Researcher: The target is a putative quinol monooxygenase from Acidocella sp., possibly just one domain of it, and the binder is a nanobody.

Target sequence: MAQSEQIHVFAILIAQPGKEQILRDALLAMIEPTKKEPGCISYMIHQDQKNPAAFYFFEIYKDQAATDFHMGSPYLAALVDEVGPILTAPPVIAQTKLIGGS

Starting binder: QVQLQESGGGLVQPGGSLRLSCAASGSISGINFVGWYRQVPGKERELVATISSSGNTNFADSARGRFTISRGNAKNTVYLQMNNLKPEDTAVYYCWSFDVRRFSGTTWGQGTQVTVSS

In silico complex, binder last:
Amino acid sequence: MAQSEQIHVFAILIAQPGKEQILRDALLAMIEPTKKEPGCISYMIHQDQKNPAAFYFFEIYKDQAATDFHMGSPYLAALVDEVGPILTAPPVIAQTKLIGGS
Amino acid sequence: QVQLQESGGGLVQPGGSLRLSCAASGSISGINFVGWYRQVPGKERELVATISSSGNTNFADSARGRFTISRGNAKNTVYLQMNNLKPEDTAVYYCWSFDVRRFSGTTWGQGTQVTVSS
């Protein structure tokens, strides 16, 4: 699998006040089913140190087909349905290609 | 990708009501959630209300108890019923949708003006 085919996904979700723990728990529940996907290379969830309501994803999929598999999964659809109403803003999602680094 | 068109804005006296409509150019049944944001000039858009594909709703504190949101599935339309309007509700109201399957995910309407003034 060539790394030039890999898709790096970045996402940002921010909970409404008082919904931080609900969001955190829902997001962490995504790890197990996502890591079982044959094309998921990495699936990392981060919490902002200054704003504990803000959560950041860094995900790596082997190619576009693997990315589409994740984006079309029933468990991702269920997550978005559950947490969408408690976010302060629409989720930010970016599918990217690595263009440089050290 | 659906297009969203708002309607129902206008001028209303304090304490009055308005019903905003958001017509989608296609089916909204598969879209994860749809809703309403509002923007006062010079400020960022702020959440008003959302409704998920399963019918779960959520409201900003400023709207809770005064506004309701619903889906007209057969008409691919989302409604925001706004009651007991106050001058601070004056804003441009935007319909929006989020579909996790789309590359960008988010779609916005063009906005409709609501003005609450005597």

With each chain numbered sequentially, where is the site?

Modeller: It spans the target's helical L76, V80, D81 and G84, the loop from P85 to P91, and strand residues I93 and Q95. Every structure and binding outcome here is computed, not measured.

In the starting binder, N32 and F33 of CDR1 lie against V80. In CDR2, S52 and S54 hydrogen-bond to D81, and N58 rests on P85. Framework Y37 and CDR3's W96 meet P90, while F98, V100 and F103 extend CDR3 from helix to strand. This design is our initial reference.

Researcher: Does a mutant with S53->Y, S54->N and V100->D bind less or more avidly?

Modeller: Less avidly, by prediction, with no reliable pose. The CDR2 swaps enlarge serines beside the target's D81, and D100 puts a charge where valine touched greasy L76. Any of them could be responsible.

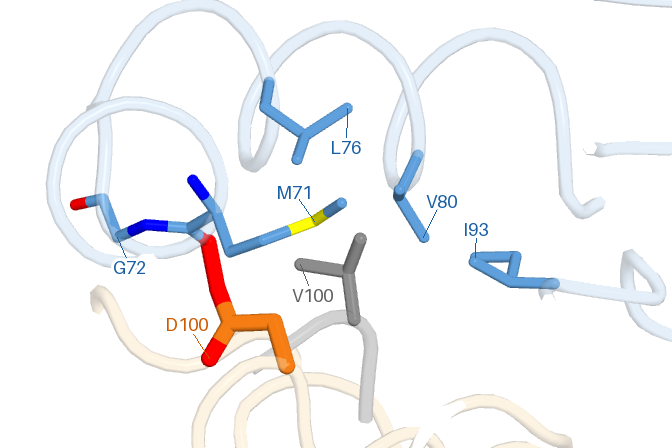
V100->D near target L76, V80 and I93, with the old side chain gray, the new one orange and target residues blue. Here and below, any dashes link polar atoms that lie close in one sampled model; a bond that most other predictions lack is treated as absent in the text.

Researcher: Is the interaction likely to be reinforced by S54->G, V100->P and S104->N?

Modeller: No, likely undermined, and the placement is uncertain. Glycine removes a hydroxyl that bonded to D81, proline constrains CDR3 at L76, and asparagine replaces a serine grazing I93. Their effects can't be separated.

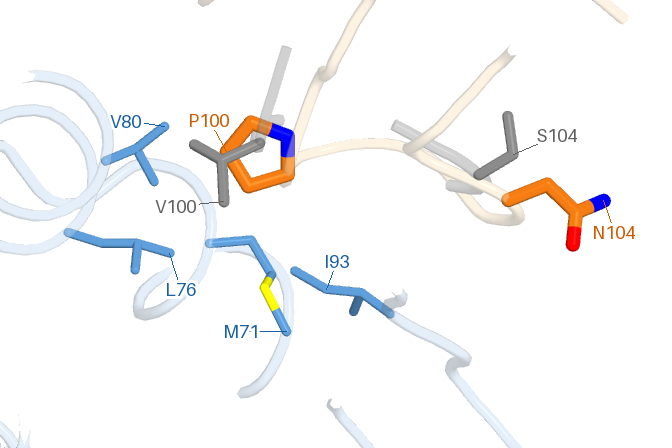
V100->P and S104->N with target L76, V80 and I93.

Researcher: Does N58->K bring about stronger binding?

Modeller: Yes, stronger binding is predicted, and this becomes the reference. Asparagine rested on the target's P85, whereas the longer lysine hydrogen-bonds to the backbone of L87, plausibly explaining the gain. The binder's R101 also meets G72, while Y37 leaves P90.

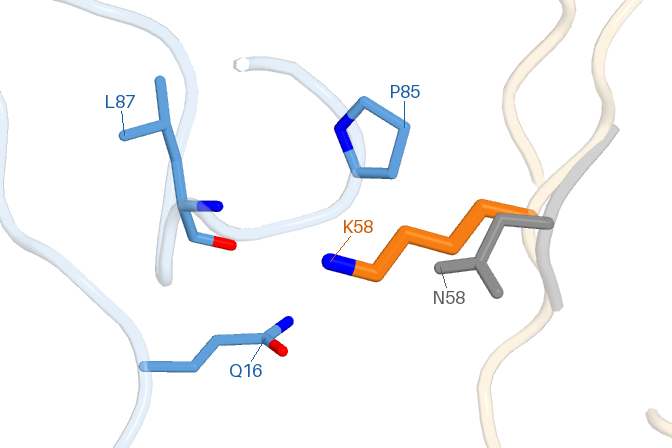
N58->K near target Q16, P85 and L87, with the old binder laid onto the new pose.

Researcher: Does S52->T make the binder stickier?

Modeller: No, less sticky in the model. Threonine keeps the hydrogen bond to D81 and adds packing against it. The binder's F98 trades I93 for V80, but the contacts don't clearly explain the decline.

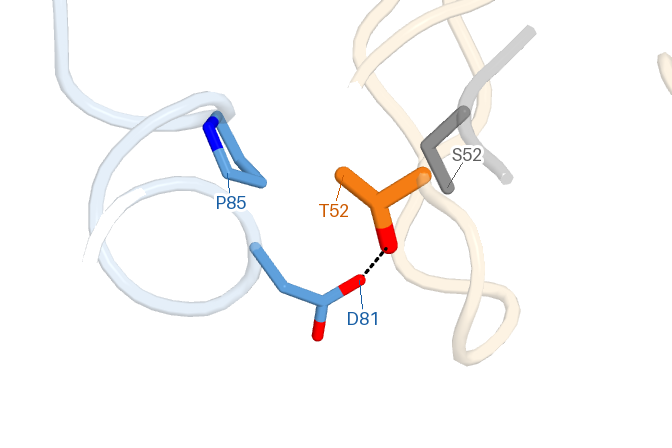
S52->T beside target D81 and P85.

Researcher: How avidly does the F103->Y mutant bind, against the reference?

Modeller: About equally, as computed, so F103 stays. In the reference this CDR3 ring touches the target's Q64 and Q95. Tyrosine keeps only Q95, and its hydroxyl finds no hydrogen bond to the target.

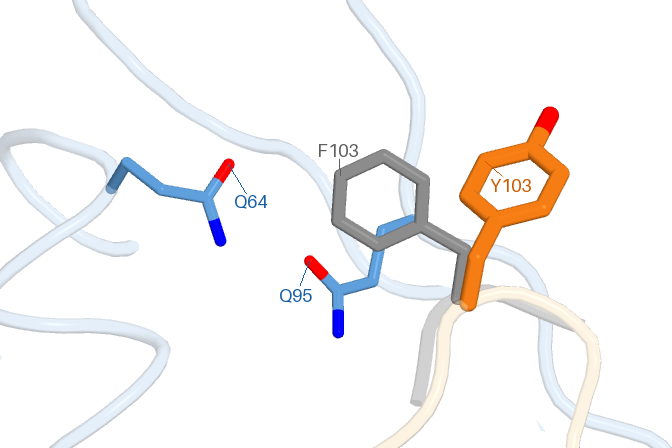
F103->Y with target Q64 and Q95.

Researcher: Are F33->T, V100->I and R102->L likely to reinforce the interaction?

Modeller: No, likely undermined severely, with no dependable pose. Threonine removes the CDR1 ring covering V80 and G84, isoleucine adds bulk at L76 and V80, and leucine removes a charge on the fringe of I93 and Q95. Losing the ring may matter, but that swap isn't isolated.

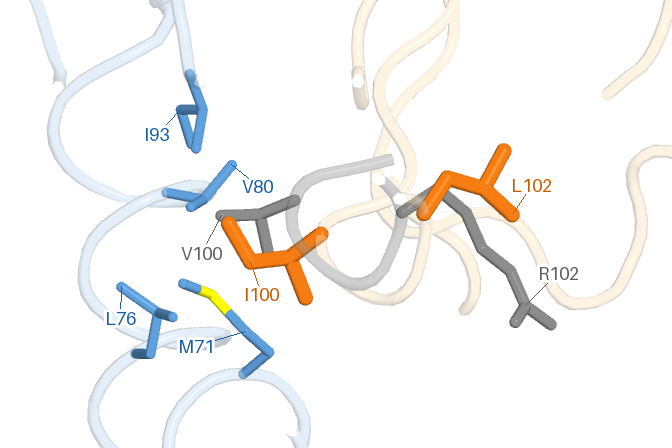
V100->I and R102->L with target L76, V80 and I93.

Researcher: Does stronger binding result from G105->Q?

Modeller: No, predicted binding weakens. This CDR3 glycine only brushed I93, and glutamine does little more at P91 and I93. Yet the binder shifts, pulling N32 off V80 and breaking the bonds from S52 and S54 to D81. Glycine's small size or flexibility may help seat the loop.

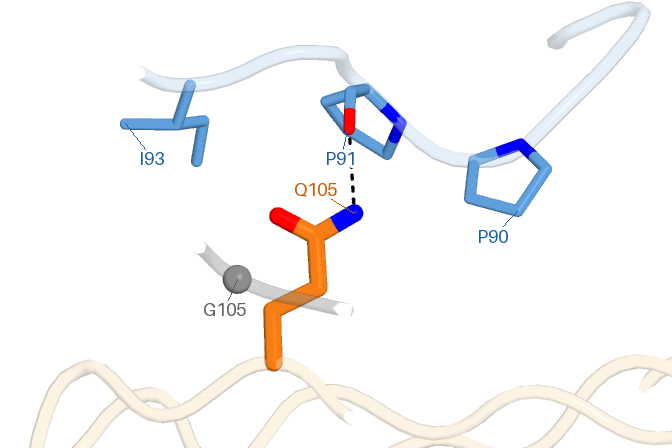
G105->Q near target P90, P91 and I93.

Researcher: Is the F98->W mutant stickier?

Modeller: No, it is expected to be about equally sticky, so F98 stays. Phenylalanine touched P90, P91 and I93. The larger indole keeps the latter pair and reaches the target's L13, V80, V83 and L87. But the pose moves, and S52, S54 and K58 lose their hydrogen bonds, which probably cancels the extra hydrophobic contact.

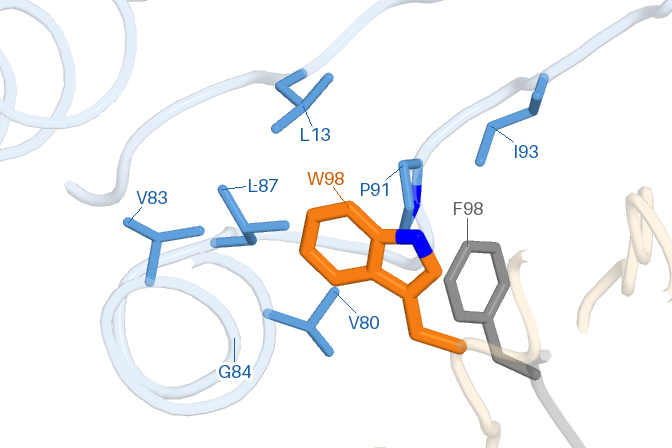
F98->W among target L13, V80, V83, L87, P91 and I93.

Researcher: Does S54->I bind less or more avidly?

Modeller: Less avidly, the prediction says. Isoleucine has no hydroxyl to offer D81 and hardly reaches it, and the binder's S52 loses its bond there too. New contacts from F33 and K58 apparently don't compensate.

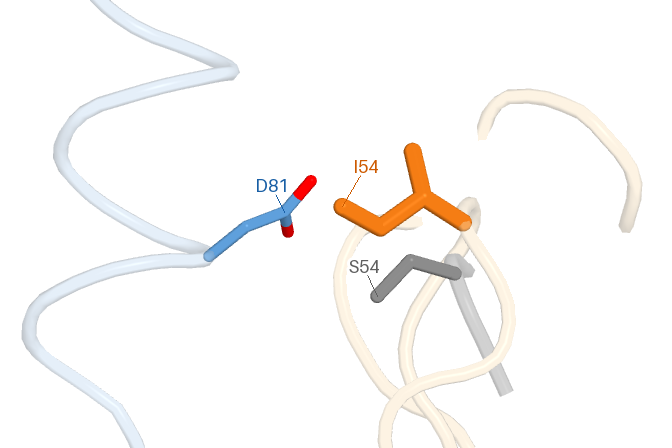
S54->I beside target D81.

Researcher: Would S54->D reinforce the interaction?

Modeller: No, it is predicted to undermine it badly, leaving no trustworthy pose. A hydrogen-bond donor to D81 becomes a carboxylate, which probably repels it.

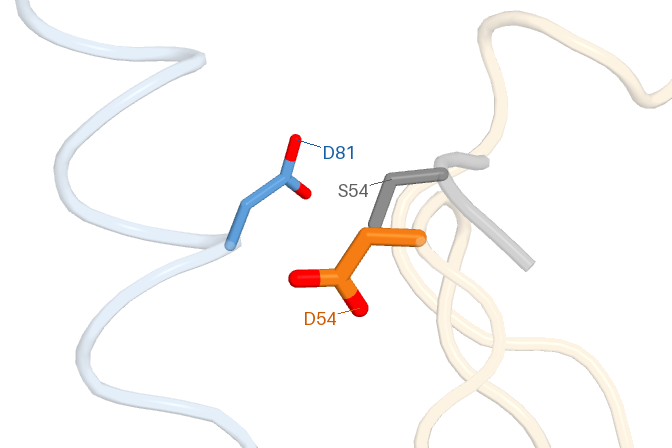
S54->D beside target D81.

Researcher: Do N32->F, S52->H and F98->I bring about stronger binding?

Modeller: No, computed binding weakens sharply and the placement is unresolved. Rings replace the small polar residues at V80 and D81, while CDR3 loses its ring against P90, P91 and I93. Crowding and lost packing are both possible.

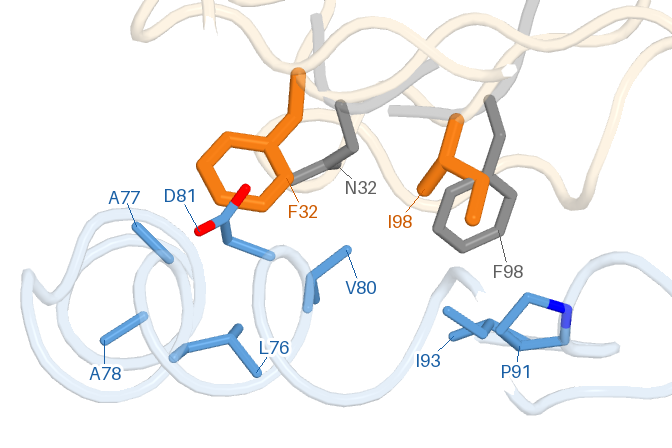
N32->F and F98->I with target V80, D81, P91 and I93.

Researcher: Does F103->I make it stickier?

Modeller: No, about equally sticky in the model, and it isn't adopted. Isoleucine gives up Q64 but still lies against Q95, so an aromatic ring seems unnecessary here.

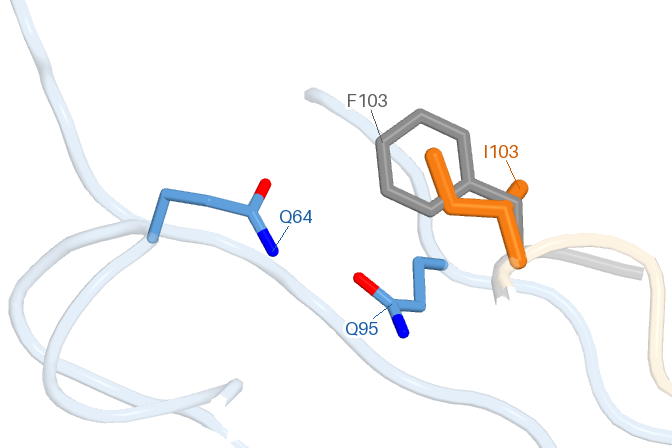
F103->I with target Q64 and Q95.

Researcher: And does F103->P bind less or more avidly?

Modeller: More avidly, by prediction, making it the reference. Proline also gives up Q64 and rests on Q95, but now the two main chains hydrogen-bond. Proline has no backbone NH, so it presumably holds CDR3 in a shape that presents its carbonyl to the strand. F98 also gains V80.

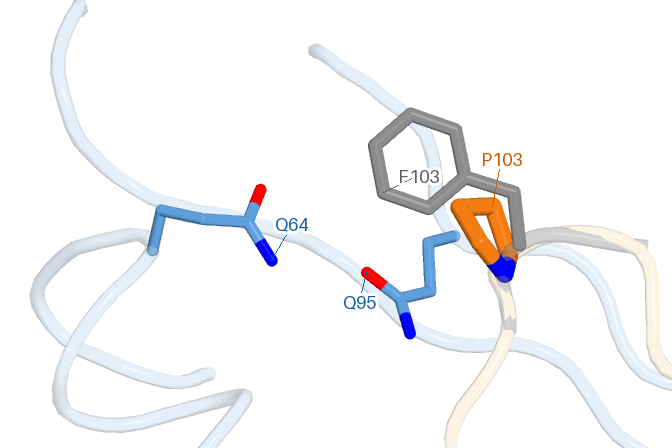
F103->P with target Q64 and Q95.

Researcher: Is F33->M likely to reinforce the interaction?

Modeller: No, likely to undermine it. Methionine covers V80 and G84 as phenylalanine did, though the binder's V100 slips off V80. A floppier side chain may fit less snugly, but the contacts say little.

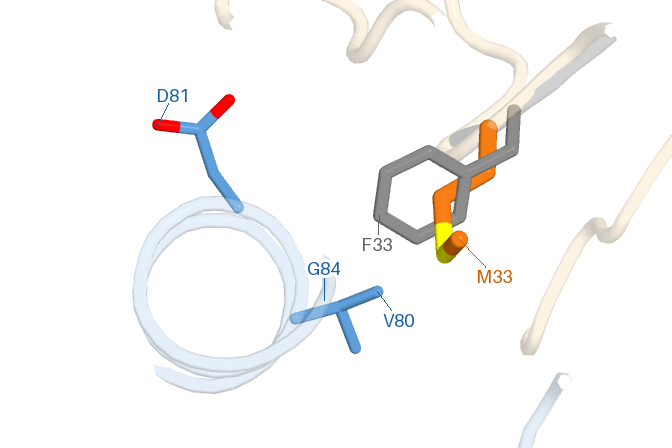
F33->M against target V80, D81 and G84.

Researcher: Does K58->Y give stronger binding?

Modeller: No, modelled binding weakens. In the current reference, lysine bonds to the backbone of P85. Tyrosine instead lies against P85 and hydrogen-bonds to the target's Q16. That looks a fair exchange, so the loss has no obvious explanation.

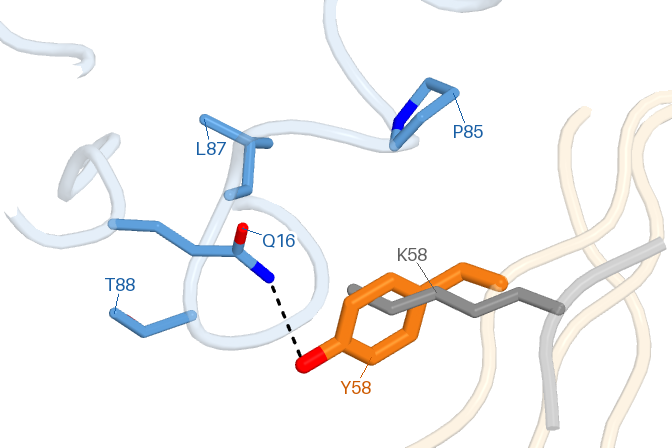
K58->Y near target Q16, P85, L87 and T88.

Researcher: Do F33->L, S52->T and K58->Y together make it stickier?

Modeller: Yes, much stickier in the prediction, and all three enter the reference. L33 keeps V80 and G84. T52 retains the D81 bond and nestles against D81 and P85, while Y58 trades lysine's backbone bond for one to Q16 and leans on Q16 and P85. The binder's S53 and the backbone of S54 now bond to D81 as well, and framework L47 meets T88, though V100 leaves V80.

Researcher: Yet T52 and Y58 each lowered predicted binding alone.

Modeller: Yes, so context matters. Perhaps the smaller leucine lets CDR2 settle closer, but F33->L never appears alone, and the credit belongs to the combination.

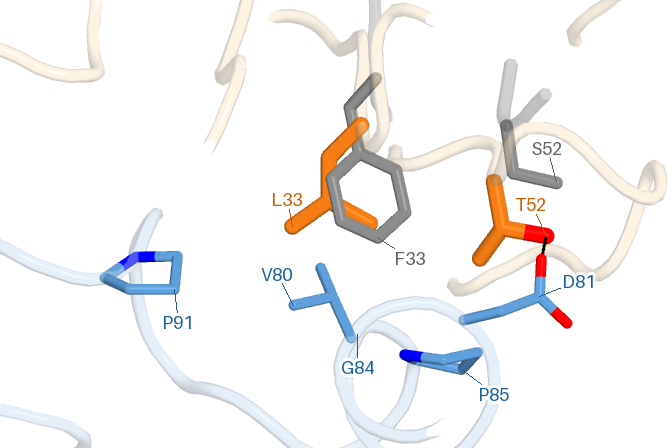
F33->L and S52->T with target V80, D81, G84 and P85.

Researcher: Does the N56->E mutant bind less or more avidly?

Modeller: Far less avidly, as computed. This CDR2 asparagine only skimmed D81 and P85, and glutamate makes no lasting contact. A negative charge near D81 is probably costly even from the rim.

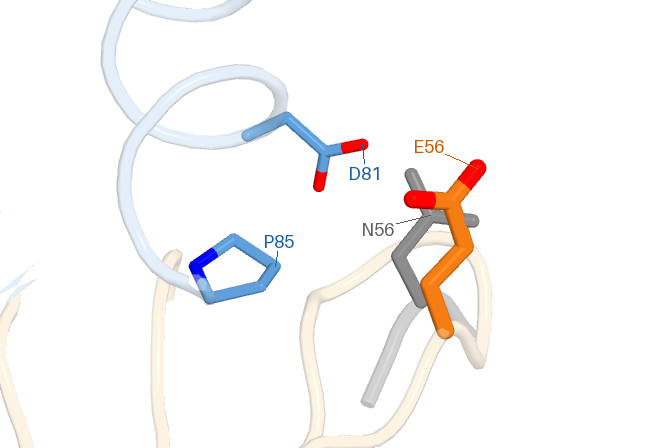
N56->E near target D81 and P85.

Researcher: Is the interaction likely to be reinforced by S104->V?

Modeller: No, likely left as is, so serine stays. Both side chains merely graze I93 from CDR3, so valine's hydrophobicity seems to go unused.

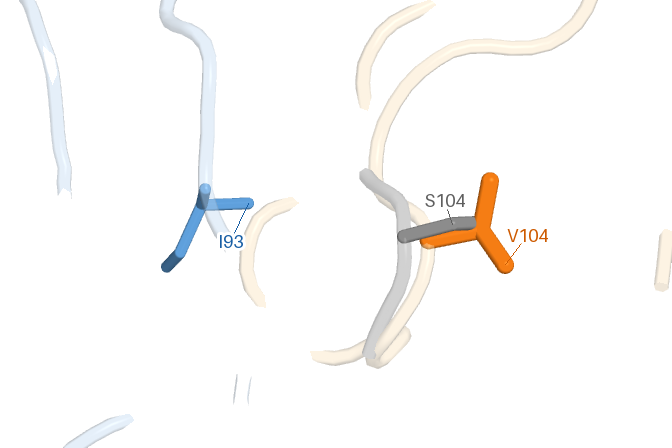
S104->V near target I93.

Researcher: Does T52->Y bring about stronger binding?

Modeller: No, predicted binding falls steeply, and no credible pose emerges. Threonine bonded to D81 while tucked against it and P85. Tyrosine carries its hydroxyl much farther out, on a ring that probably doesn't fit.

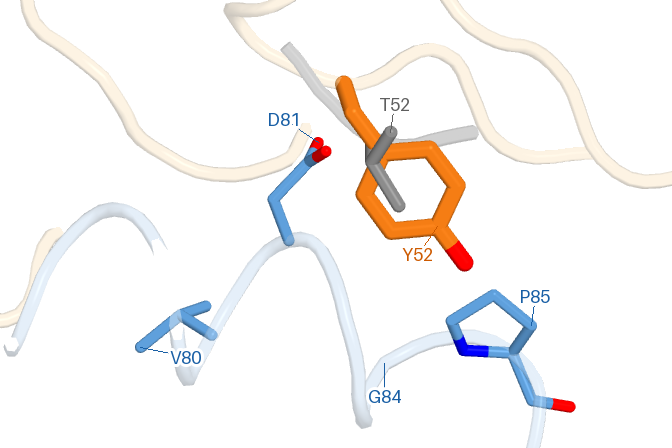
T52->Y with target V80, D81, G84 and P85.

Researcher: Which design is best overall?

Modeller: The one carrying F33->L, S52->T, N58->Y and F103->P. Its predicted binding is far better than the start's, and its interface is modelled with confidence.

Final binder: QVQLQESGGGLVQPGGSLRLSCAASGSISGINLVGWYRQVPGKERELVATITSSGNTYFADSARGRFTISRGNAKNTVYLQMNNLKPEDTAVYYCWSFDVRRPSGTTWGQGTQVTVSS

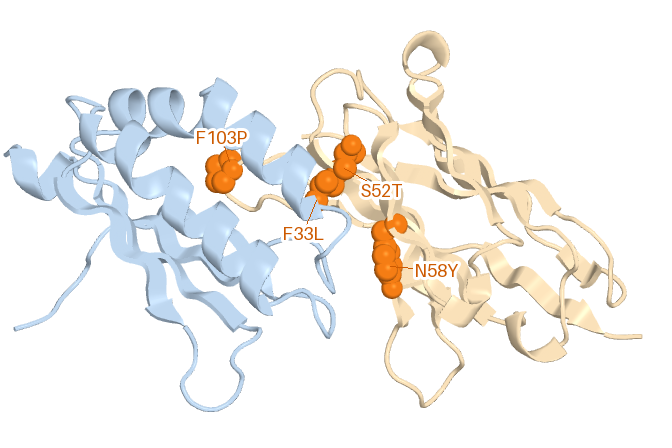
The whole final complex, with the target pale blue, the binder pale orange and side chains differing from the start as orange spheres.

Researcher: What does this target want from a binder?

Modeller: The predictions favor small hydrogen-bond donors around the target's D81, supplied by binder T52, S53 and S54. They favor hydrophobic cover along the helix and proline loop: L33 on V80 and G84, V100 on L76, F98 on V80, P91 and I93, and Y37 and W96 on P90. At the edges, they prefer proline at 103 against Q95, and a long side chain at 58 that can hydrogen-bond. That means lysine in the earlier designs, or tyrosine when accompanied by L33 and T52.

They argue against acidic residues at 54 or 56, a large ring at 52, isoleucine at 54, methionine at 33 and glutamine in place of G105. Extra packing, as with tryptophan at 98, brings no predicted gain when it costs the hydrogen bonds to D81.